# Nanobody variants against a Sphingomonas PilZ domain-containing protein

Target, a PilZ domain-containing protein from Sphingomonas: MTDTRKSERIPLNCEVEFKRHGDARYRVDLLDFSPQGCCLSPPVRVEEGESISLRIPDMAAIHGRIAWVRDWKAGVEFDHPFHEAVFNLVVRRLEGPSGTS

Starting nanobody (numbered sequentially, not by an antibody scheme): QVQLQESGGGLVQAGGSLRLTCALSERTNIIYSLGWFRQPPGKEREFVASLNVQTGEIHYTDSVKGRFTISRDNAENTLYLQMNSLKTEDTAVYYCAALARSRGSPGRVEEYWGQGTQVTVSS

Here is the predicted structure of the unmutated complex.
Amino acid sequence: MTDTRKSERIPLNCEVEFKRHGDARYRVDLLDFSPQGCCLSPPVRVEEGESISLRIPDMAAIHGRIAWVRDWKAGVEFDHPFHEAVFNLVVRRLEGPSGTS
Amino acid sequence: QVQLQESGGGLVQAGGSLRLTCALSERTNIIYSLGWFRQPPGKEREFVASLNVQTGEIHYTDSVKGRFTISRDNAENTLYLQMNSLKTEDTAVYYCAALARSRGSPGRVEEYWGQGTQVTVSS
Repeated sequence: MTDTRKSERIPLNCEVEFKRHGDARYRVDLLDFSPQGCCLSPPVRVEEGESISLRIPDMAAIHGRIAWVRDWKAGVEFDHPFHEAVFNLVVRRLEGPSGTS
Repeated sequence: QVQLQESGGGLVQAGGSLRLTCALSERTNIIYSLGWFRQPPGKEREFVASLNVQTGEIHYTDSVKGRFTISRDNAENTLYLQMNSLKTEDTAVYYCAALARSRGSPGRVEEYWGQGTQVTVSS
């Protein structure tokens, strides 16, 4: 019938930093998060192909590019997708299995 | 959970104006973005305008640029859509919407929607 793919949605316990080259840093939450990319509501106007970085607390910056912009959402494709095992560790850290309140 | 209630819809002649109001209540969520969407007769719901709560950044769909203005009154917990120079193709049910973090643990960003208000533009 229609596209049967389901978006990956992973709850996050913390805001991440969003930054474009030469611009201020902004706090955002991700609408979804996968090894290859994420979806967010951009804090400033962005365009397809634009380079951005995201920083999850206590991790190195994640570099990516705006893959699409639609309505109040934008998709980011990571320059270096996470290996599945690394992604799973990141997800566990962000979900906060022991200290979430 | 944040609740959204639209008002201000009605029947208006082409070229006329309306102001839609969205009251936000039970605001225990952290709100990231607010917006207006519309569903024309027989068509899918489509984006109209949005406002980022942190930065004030505003976006409009091309067909309403220069005619519609989104704004908010934080003190009154109210989002507005001023619609000028209305055209018959603006006829739709208009929905107020929010992107906000749910109260659960772990929380996540979710979409919250009002029930909609009818705008009908006659020629």

All structures and binding changes here are computational predictions, not observations.

## 1. Positions 32 and 52

Q: What happens with lysine in place of Tyr32 and histidine in place of Asn52 in the nanobody?

A: Predicted affinity increases, and this variant becomes the parent, the base for further substitutions. In CDR1, Tyr32 hydrogen-bonds to target Glu15 and Asp29, whereas lysine forms salt bridges with them, plausibly a better match for this acidic patch. In CDR2, His52 rests against target Pro43, which asparagine only grazes. Either substitution could be responsible.

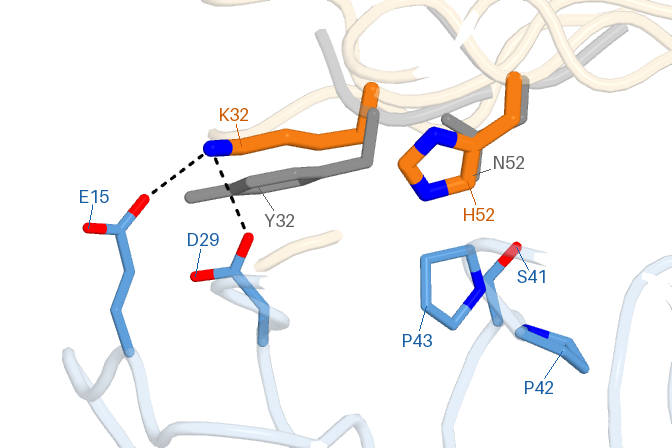
Lys32 and His52 near target Glu15, Asp29 and Pro43, with old side chains gray, new ones orange and target residues blue. The close-ups each come from a single predicted structure, whose polar contacts are dashed; the discussion ignores those that don't recur across predictions.

## 2. Positions 34, 58, 101 and 111

Q: What about isoleucine in place of Leu34, valine in place of Ile58, and lysine in place of both Arg101 and Glu111?

A: The variant falls far behind in the prediction, with no reliable binding arrangement. The parent's CDR3 forms salt bridges from Arg101 to target Asp29 and from Glu111 to target Lys73. Lys111 would face a like charge, a possible cause among the four substitutions.

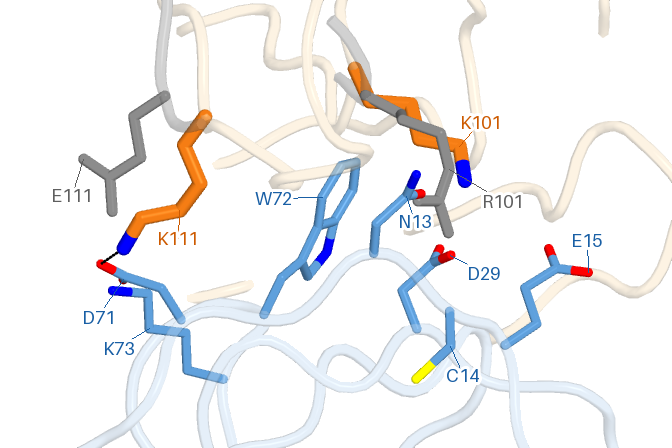
Lys111 and Lys101 with target Asp29, Trp72 and Lys73.

## 3. Positions 33, 52, 57 and 58

Q: How does the nanobody fare with alanine in place of Ser33, asparagine in place of His52, glycine in place of Glu57 and threonine in place of Ile58?

A: The combination is predicted to improve binding and becomes the parent. Ala33 gives up a hydrogen bond to target Ser41 but stays against target Trp72, and Asn52 still meets target Pro43. Positions 57 and 58 lose their hydrogen bonds to the backbone of target Arg45, while binder Gln54 gains contact with target Tyr26. These mostly lost contacts do not explain the gain.

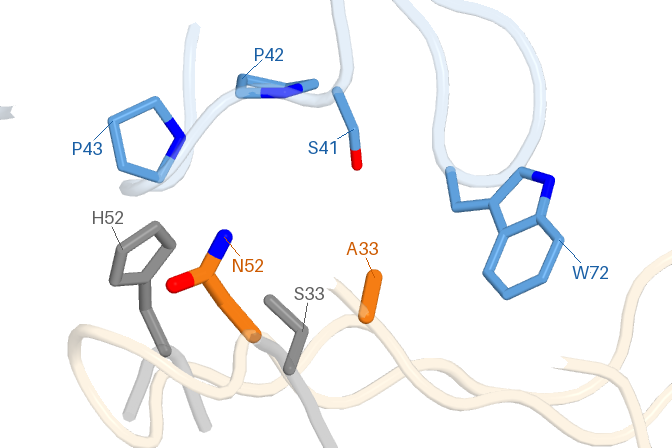
Asn52 and Ala33 beside target Ser41, Pro43 and Trp72.

## 4. Positions 59 and 101

Q: What follows from lysine in place of His59 and asparagine in place of Arg101?

A: Predicted affinity decreases sharply. Lys59 in CDR2 gains a hydrogen bond to the backbone of target Asp71, but Asn101 loses the salt bridge to target Asp29, and binder Gln54 leaves target Tyr26. The losses seem to outweigh the new bond.

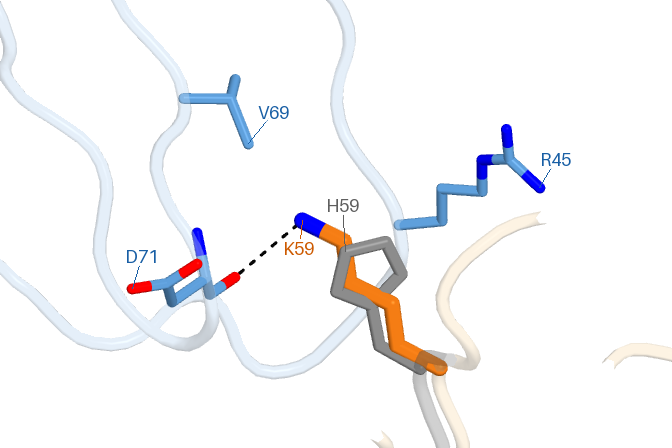
Lys59 near target Arg45, Val69 and Asp71.

## 5. Positions 108 and 110

Q: How does CDR3 respond to serine in place of Arg108 and proline in place of Glu110?

A: The pair is predicted to impair binding. Serine removes a positive charge near target Arg9 but also gives up contact with target Pro11. Position 110 makes no lasting contact either way, though proline may constrain the loop unfavorably.

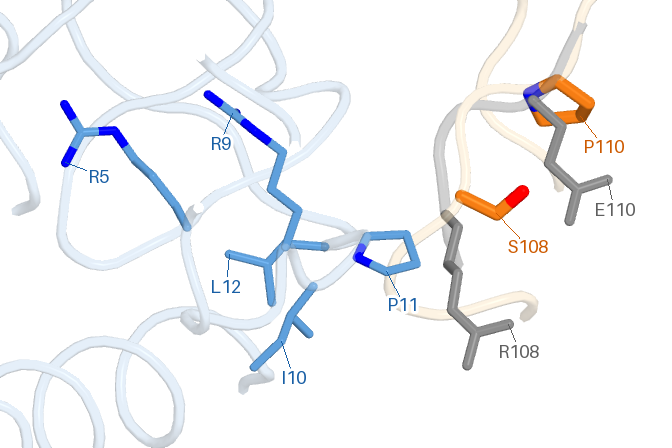
Ser108 and Pro110 with target Arg9, Ile10 and Pro11.

## 6. Positions 33, 35, 101 and 108

Q: What about lysine in place of Ala33, phenylalanine in place of Gly35, leucine in place of Arg101 and tyrosine in place of Arg108?

A: The set is predicted to be severely damaging, and no dependable complex emerges. Ala33 and Gly35 lie by target Trp72, where large side chains may not fit, and leucine cannot form a salt bridge with target Asp29.

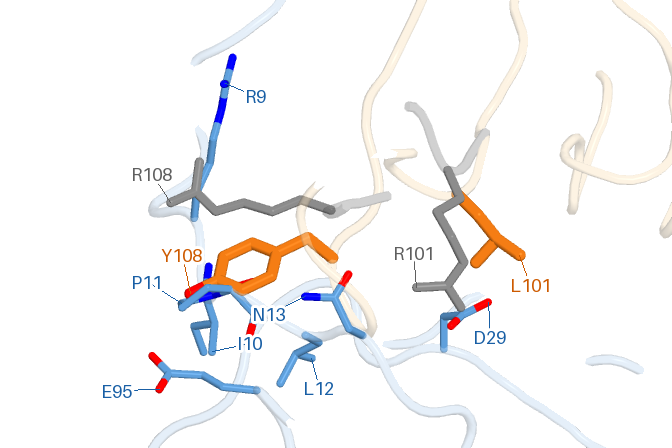
Tyr108 and Leu101, laid onto the parent's pose, with target Arg9, Pro11 and Asp29.

## 7. Positions 35 and 55

Q: What is the effect of serine in place of Gly35 and leucine in place of Thr55?

A: Predicted affinity drops steeply, and the nanobody's placement becomes uncertain. In the parent's CDR2, Thr55 sits against target Tyr26 and Pro43 and hydrogen-bonds to the Pro43 backbone. Leucine has no hydroxyl for that bond, and Ser35 might crowd the area near target Trp72.

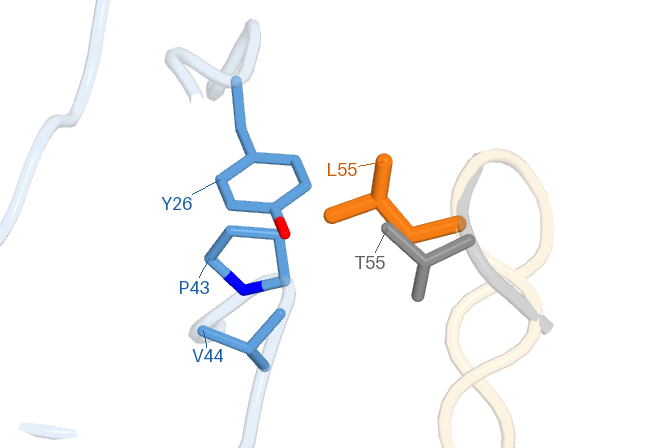
Leu55, laid onto the parent's pose, with target Tyr26, Pro43 and Val44.

## 8. Positions 99 and 101

Q: What does glutamate in place of both Leu99 and Arg101 do?

A: It is predicted to impair binding greatly, leaving no trustworthy pose. Leu99 in CDR3 offers a hydrophobic surface to target Trp72, and Arg101 complements target Asp29. Glutamate probably suits neither the aromatic ring nor the acid.

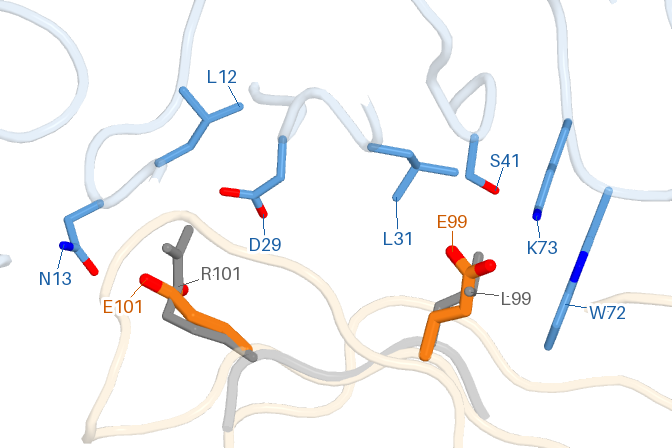
Glu99 and Glu101, laid onto the parent's pose, with target Asp29, Leu31 and Trp72.

## 9. Positions 54 and 105

Q: How do valine in place of Gln54 and glutamine in place of Ser105 compare with the parent?

A: They come out behind in the prediction. Gln54 touches target Tyr26 and Arg27 and hydrogen-bonds to the Arg27 backbone. Short, nonpolar valine keeps none of this, the likelier cause since position 105 has no lasting contact in either form.

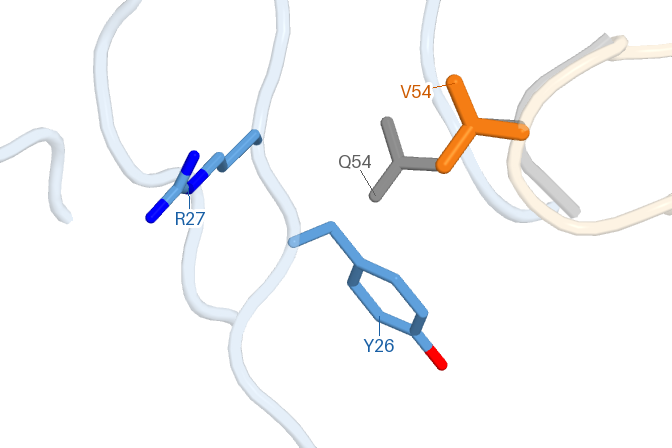
Val54 beside target Tyr26 and Arg27.

## 10. Positions 101 and 106

Q: What results from asparagine in place of Arg101 and leucine in place of Pro106?

A: Predicted affinity decreases. Neutral Asn101 again loses target Asp29, and Leu106 only brushes target Asn13. The nanobody also moves, pulling its Gln54 from target Tyr26 and Arg27, so the cost may extend beyond CDR3.

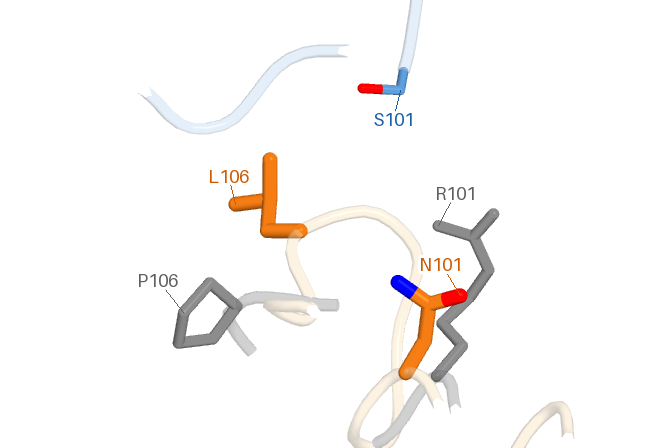
Asn101 and Leu106, with the old binder laid onto the new pose and target Ser101 drawn.

## 11. Positions 34 and 55

Q: What about alanine in place of Leu34 and isoleucine in place of Thr55?

A: A large loss of affinity is predicted. Isoleucine keeps contact with target Tyr26 and Pro43 but lacks threonine's backbone hydrogen bond. Binder Ala33 also leaves target Trp72, and binder Gln54 loses its bond to target Arg27. Position 34 hardly reaches the target, but shrinking it may disturb the nanobody's core.

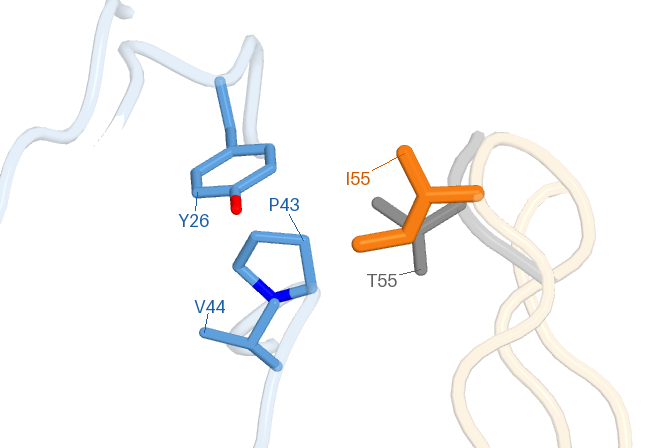
Ile55 with target Tyr26, Pro43 and Val44.

## 12. Positions 98, 99, 105 and 108

Q: How does CDR3 take methionine in place of Ala98, arginine in place of Leu99, threonine in place of Ser105 and serine in place of Arg108?

A: The variant comes out far behind in the prediction and has no credible docked position. As in variant 8, a charge replaces the leucine against target Trp72. Opposite charges faring similarly suggests a hydrophobic preference, though other substitutions accompany both.

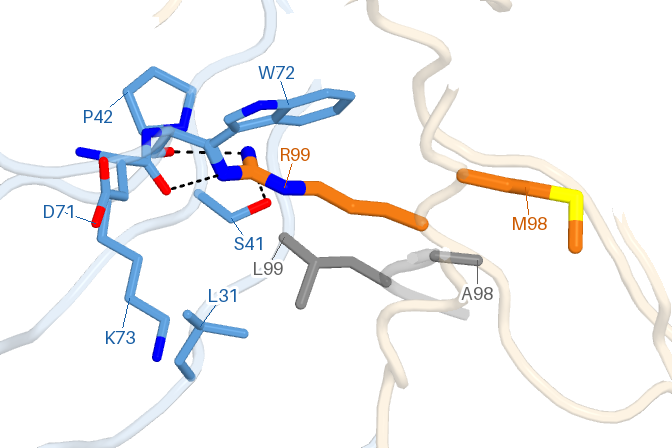
Arg99 and Met98 with target Leu31, Trp72 and Lys73.

## 13. Positions 34 and 101

Q: What happens with phenylalanine in place of Leu34 and leucine in place of Arg101?

A: The pair is predicted to be damaging. Phe34, like leucine, only skims target Trp72. Leu101 trades the salt bridge with target Asp29 for a faint touch, the clearest apparent cost.

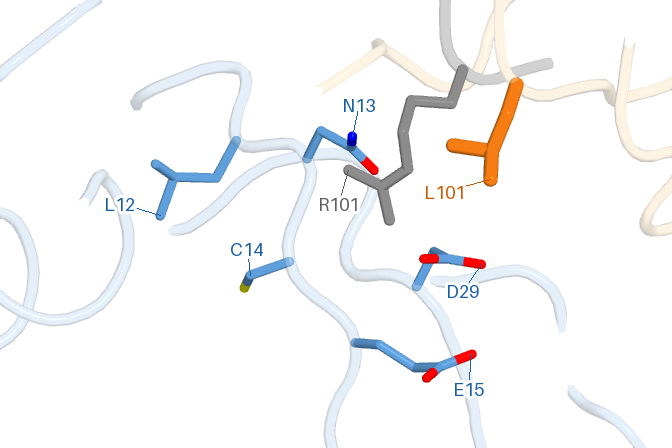
Leu101 near target Asn13, Glu15 and Asp29.

## 14. Positions 101 and 109

Q: And leucine in place of both Arg101 and Val109?

A: Predicted affinity is below the parent's. In a shifted pose, Leu101 lies against target Ile10 and Asp29, and Leu109 adds a backbone hydrogen bond with target Leu30. These additions apparently cannot make up for losses that include the Asp29 salt bridge.

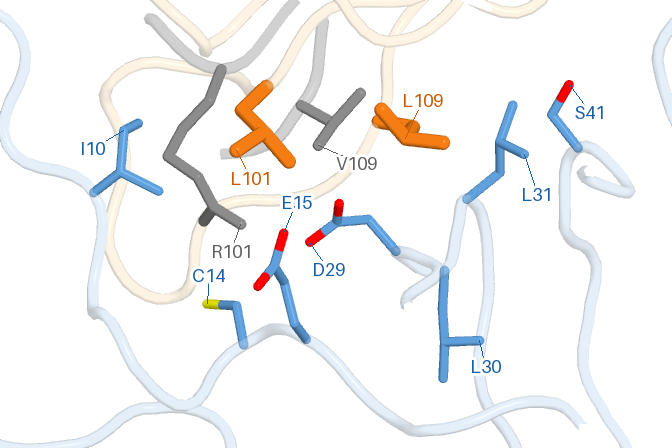
Leu109 and Leu101 with target Ile10, Asp29, Leu30 and Leu31.

## 15. Positions 33 and 50

Q: What comes of lysine in place of Ala33 and threonine in place of Ser50?

A: Binding is predicted to be strongly impaired. Both residues still touch target Trp72, and Lys33 adds hydrogen bonds to target Ser41 and the Pro42 backbone. However, the nanobody shifts, and its Gln54 and Thr55 lose their bonds to the target backbone. The added bulk may displace CDR2.

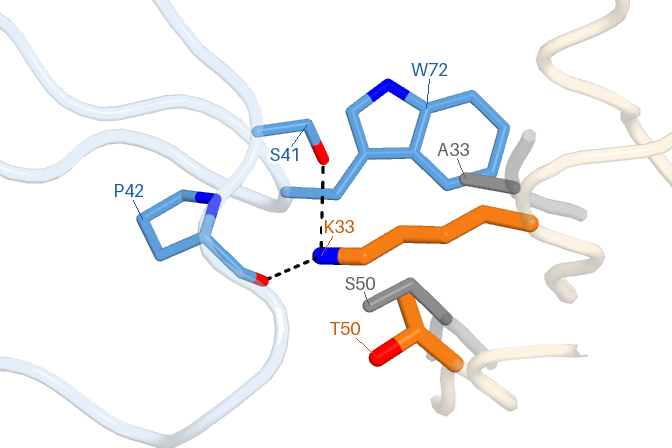
Lys33 and Thr50 with target Ser41, Pro42 and Trp72.

## 16. Positions 32 and 55

Q: What about histidine in place of Lys32 and tryptophan in place of Thr55?

A: Predicted affinity falls markedly. Largely uncharged histidine hydrogen-bonds to target Asp29 but loses the salt bridges to it and target Glu15. The pose changes, and bulky Trp55 touches target Tyr26 but no longer Pro43. Both losses could matter.

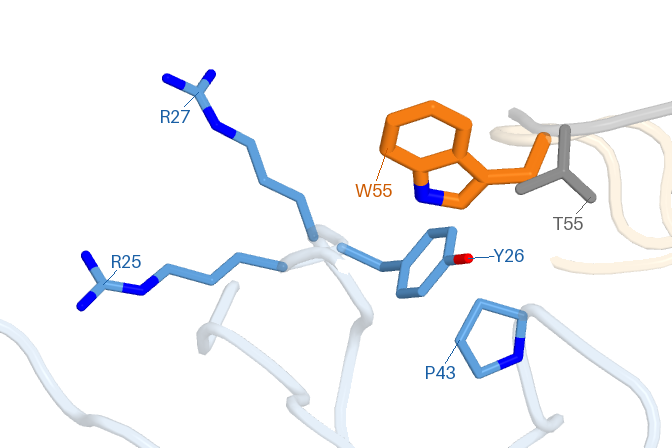
Trp55 near target Tyr26, Arg27 and Pro43.

## 17. Positions 29, 32, 54 and 111

Q: How does the nanobody do with aspartate in place of Asn29, arginine in place of Lys32, glutamate in place of Gln54 and aspartate in place of Glu111?

A: It comes out behind in the prediction. Arg32 and Asp111 preserve their predecessors' salt bridges, and binder position 29 stays out of steady contact. In a shifted pose, Glu54 loses target Tyr26 and Arg27, and binder Asn52 leaves target Pro43. A looser CDR2 may be responsible.

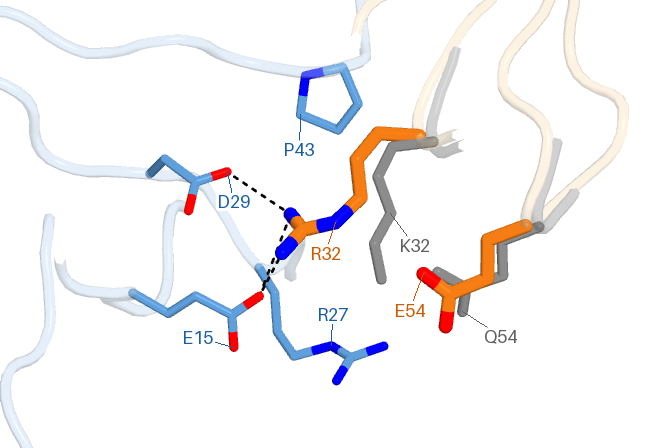
Arg32 and Glu54, with the old binder laid onto the new pose, near target Glu15, Arg27 and Asp29.

## 18. Positions 52 and 57

Q: What is the effect of histidine in place of Asn52 and glutamate in place of Gly57?

A: The pair is predicted to be advantageous and is kept. The histidine ring reaches target Tyr26 and Val44 as well as Pro43, and Glu57 hydrogen-bonds to Tyr26. The pose shifts, and binder Arg45 forms a salt bridge with target Asp71. Binder Gln54 loses its Tyr26 contact and Arg27 bond, as in several lagging variants, but here the new CDR2 contacts may compensate.

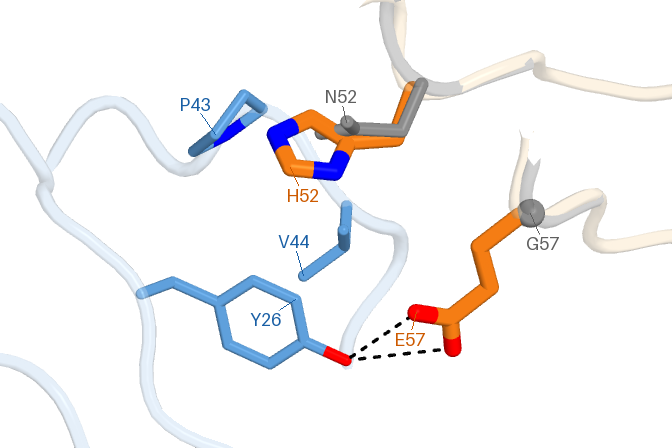
His52 and Glu57, with the old binder laid onto the new pose, beside target Tyr26, Pro43 and Val44.

## What this target wants from a binder

Variant 18 is the best design overall, far ahead of the start in predicted binding and with a confidently modelled interface. It differs from the start by Lys32, Ala33, His52 and Thr58.

Final sequence: QVQLQESGGGLVQAGGSLRLTCALSERTNIIKALGWFRQPPGKEREFVASLHVQTGETHYTDSVKGRFTISRDNAENTLYLQMNSLKTEDTAVYYCAALARSRGSPGRVEEYWGQGTQVTVSS

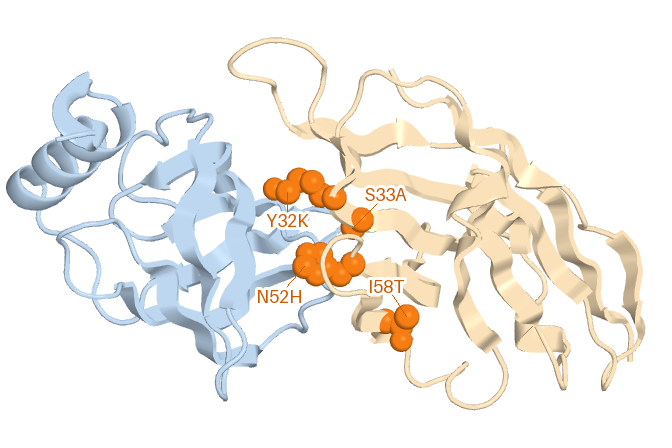
The final complex, with the target pale blue, the binder pale orange and side chains that differ from the start as orange spheres.

Every variant combines substitutions, so these preferences are inferences. The predictions favor positive side chains at binder positions 32 and 101, facing target Glu15 and Asp29, and an acid at 111, facing target Lys73. Around target Trp72, they favor small residues at 33, 35 and 50, hydrophobic Leu99, and the framework aromatics Phe37 and Trp113. At target Tyr26, Pro43 and Val44, they favor His52 together with Glu57.

The predictions argue against replacing Arg101, putting a charge at 99 or adding bulk beside target Trp72. They also disfavor larger hydrophobic replacements for Thr55, although that residue makes no notable contact in the final pose.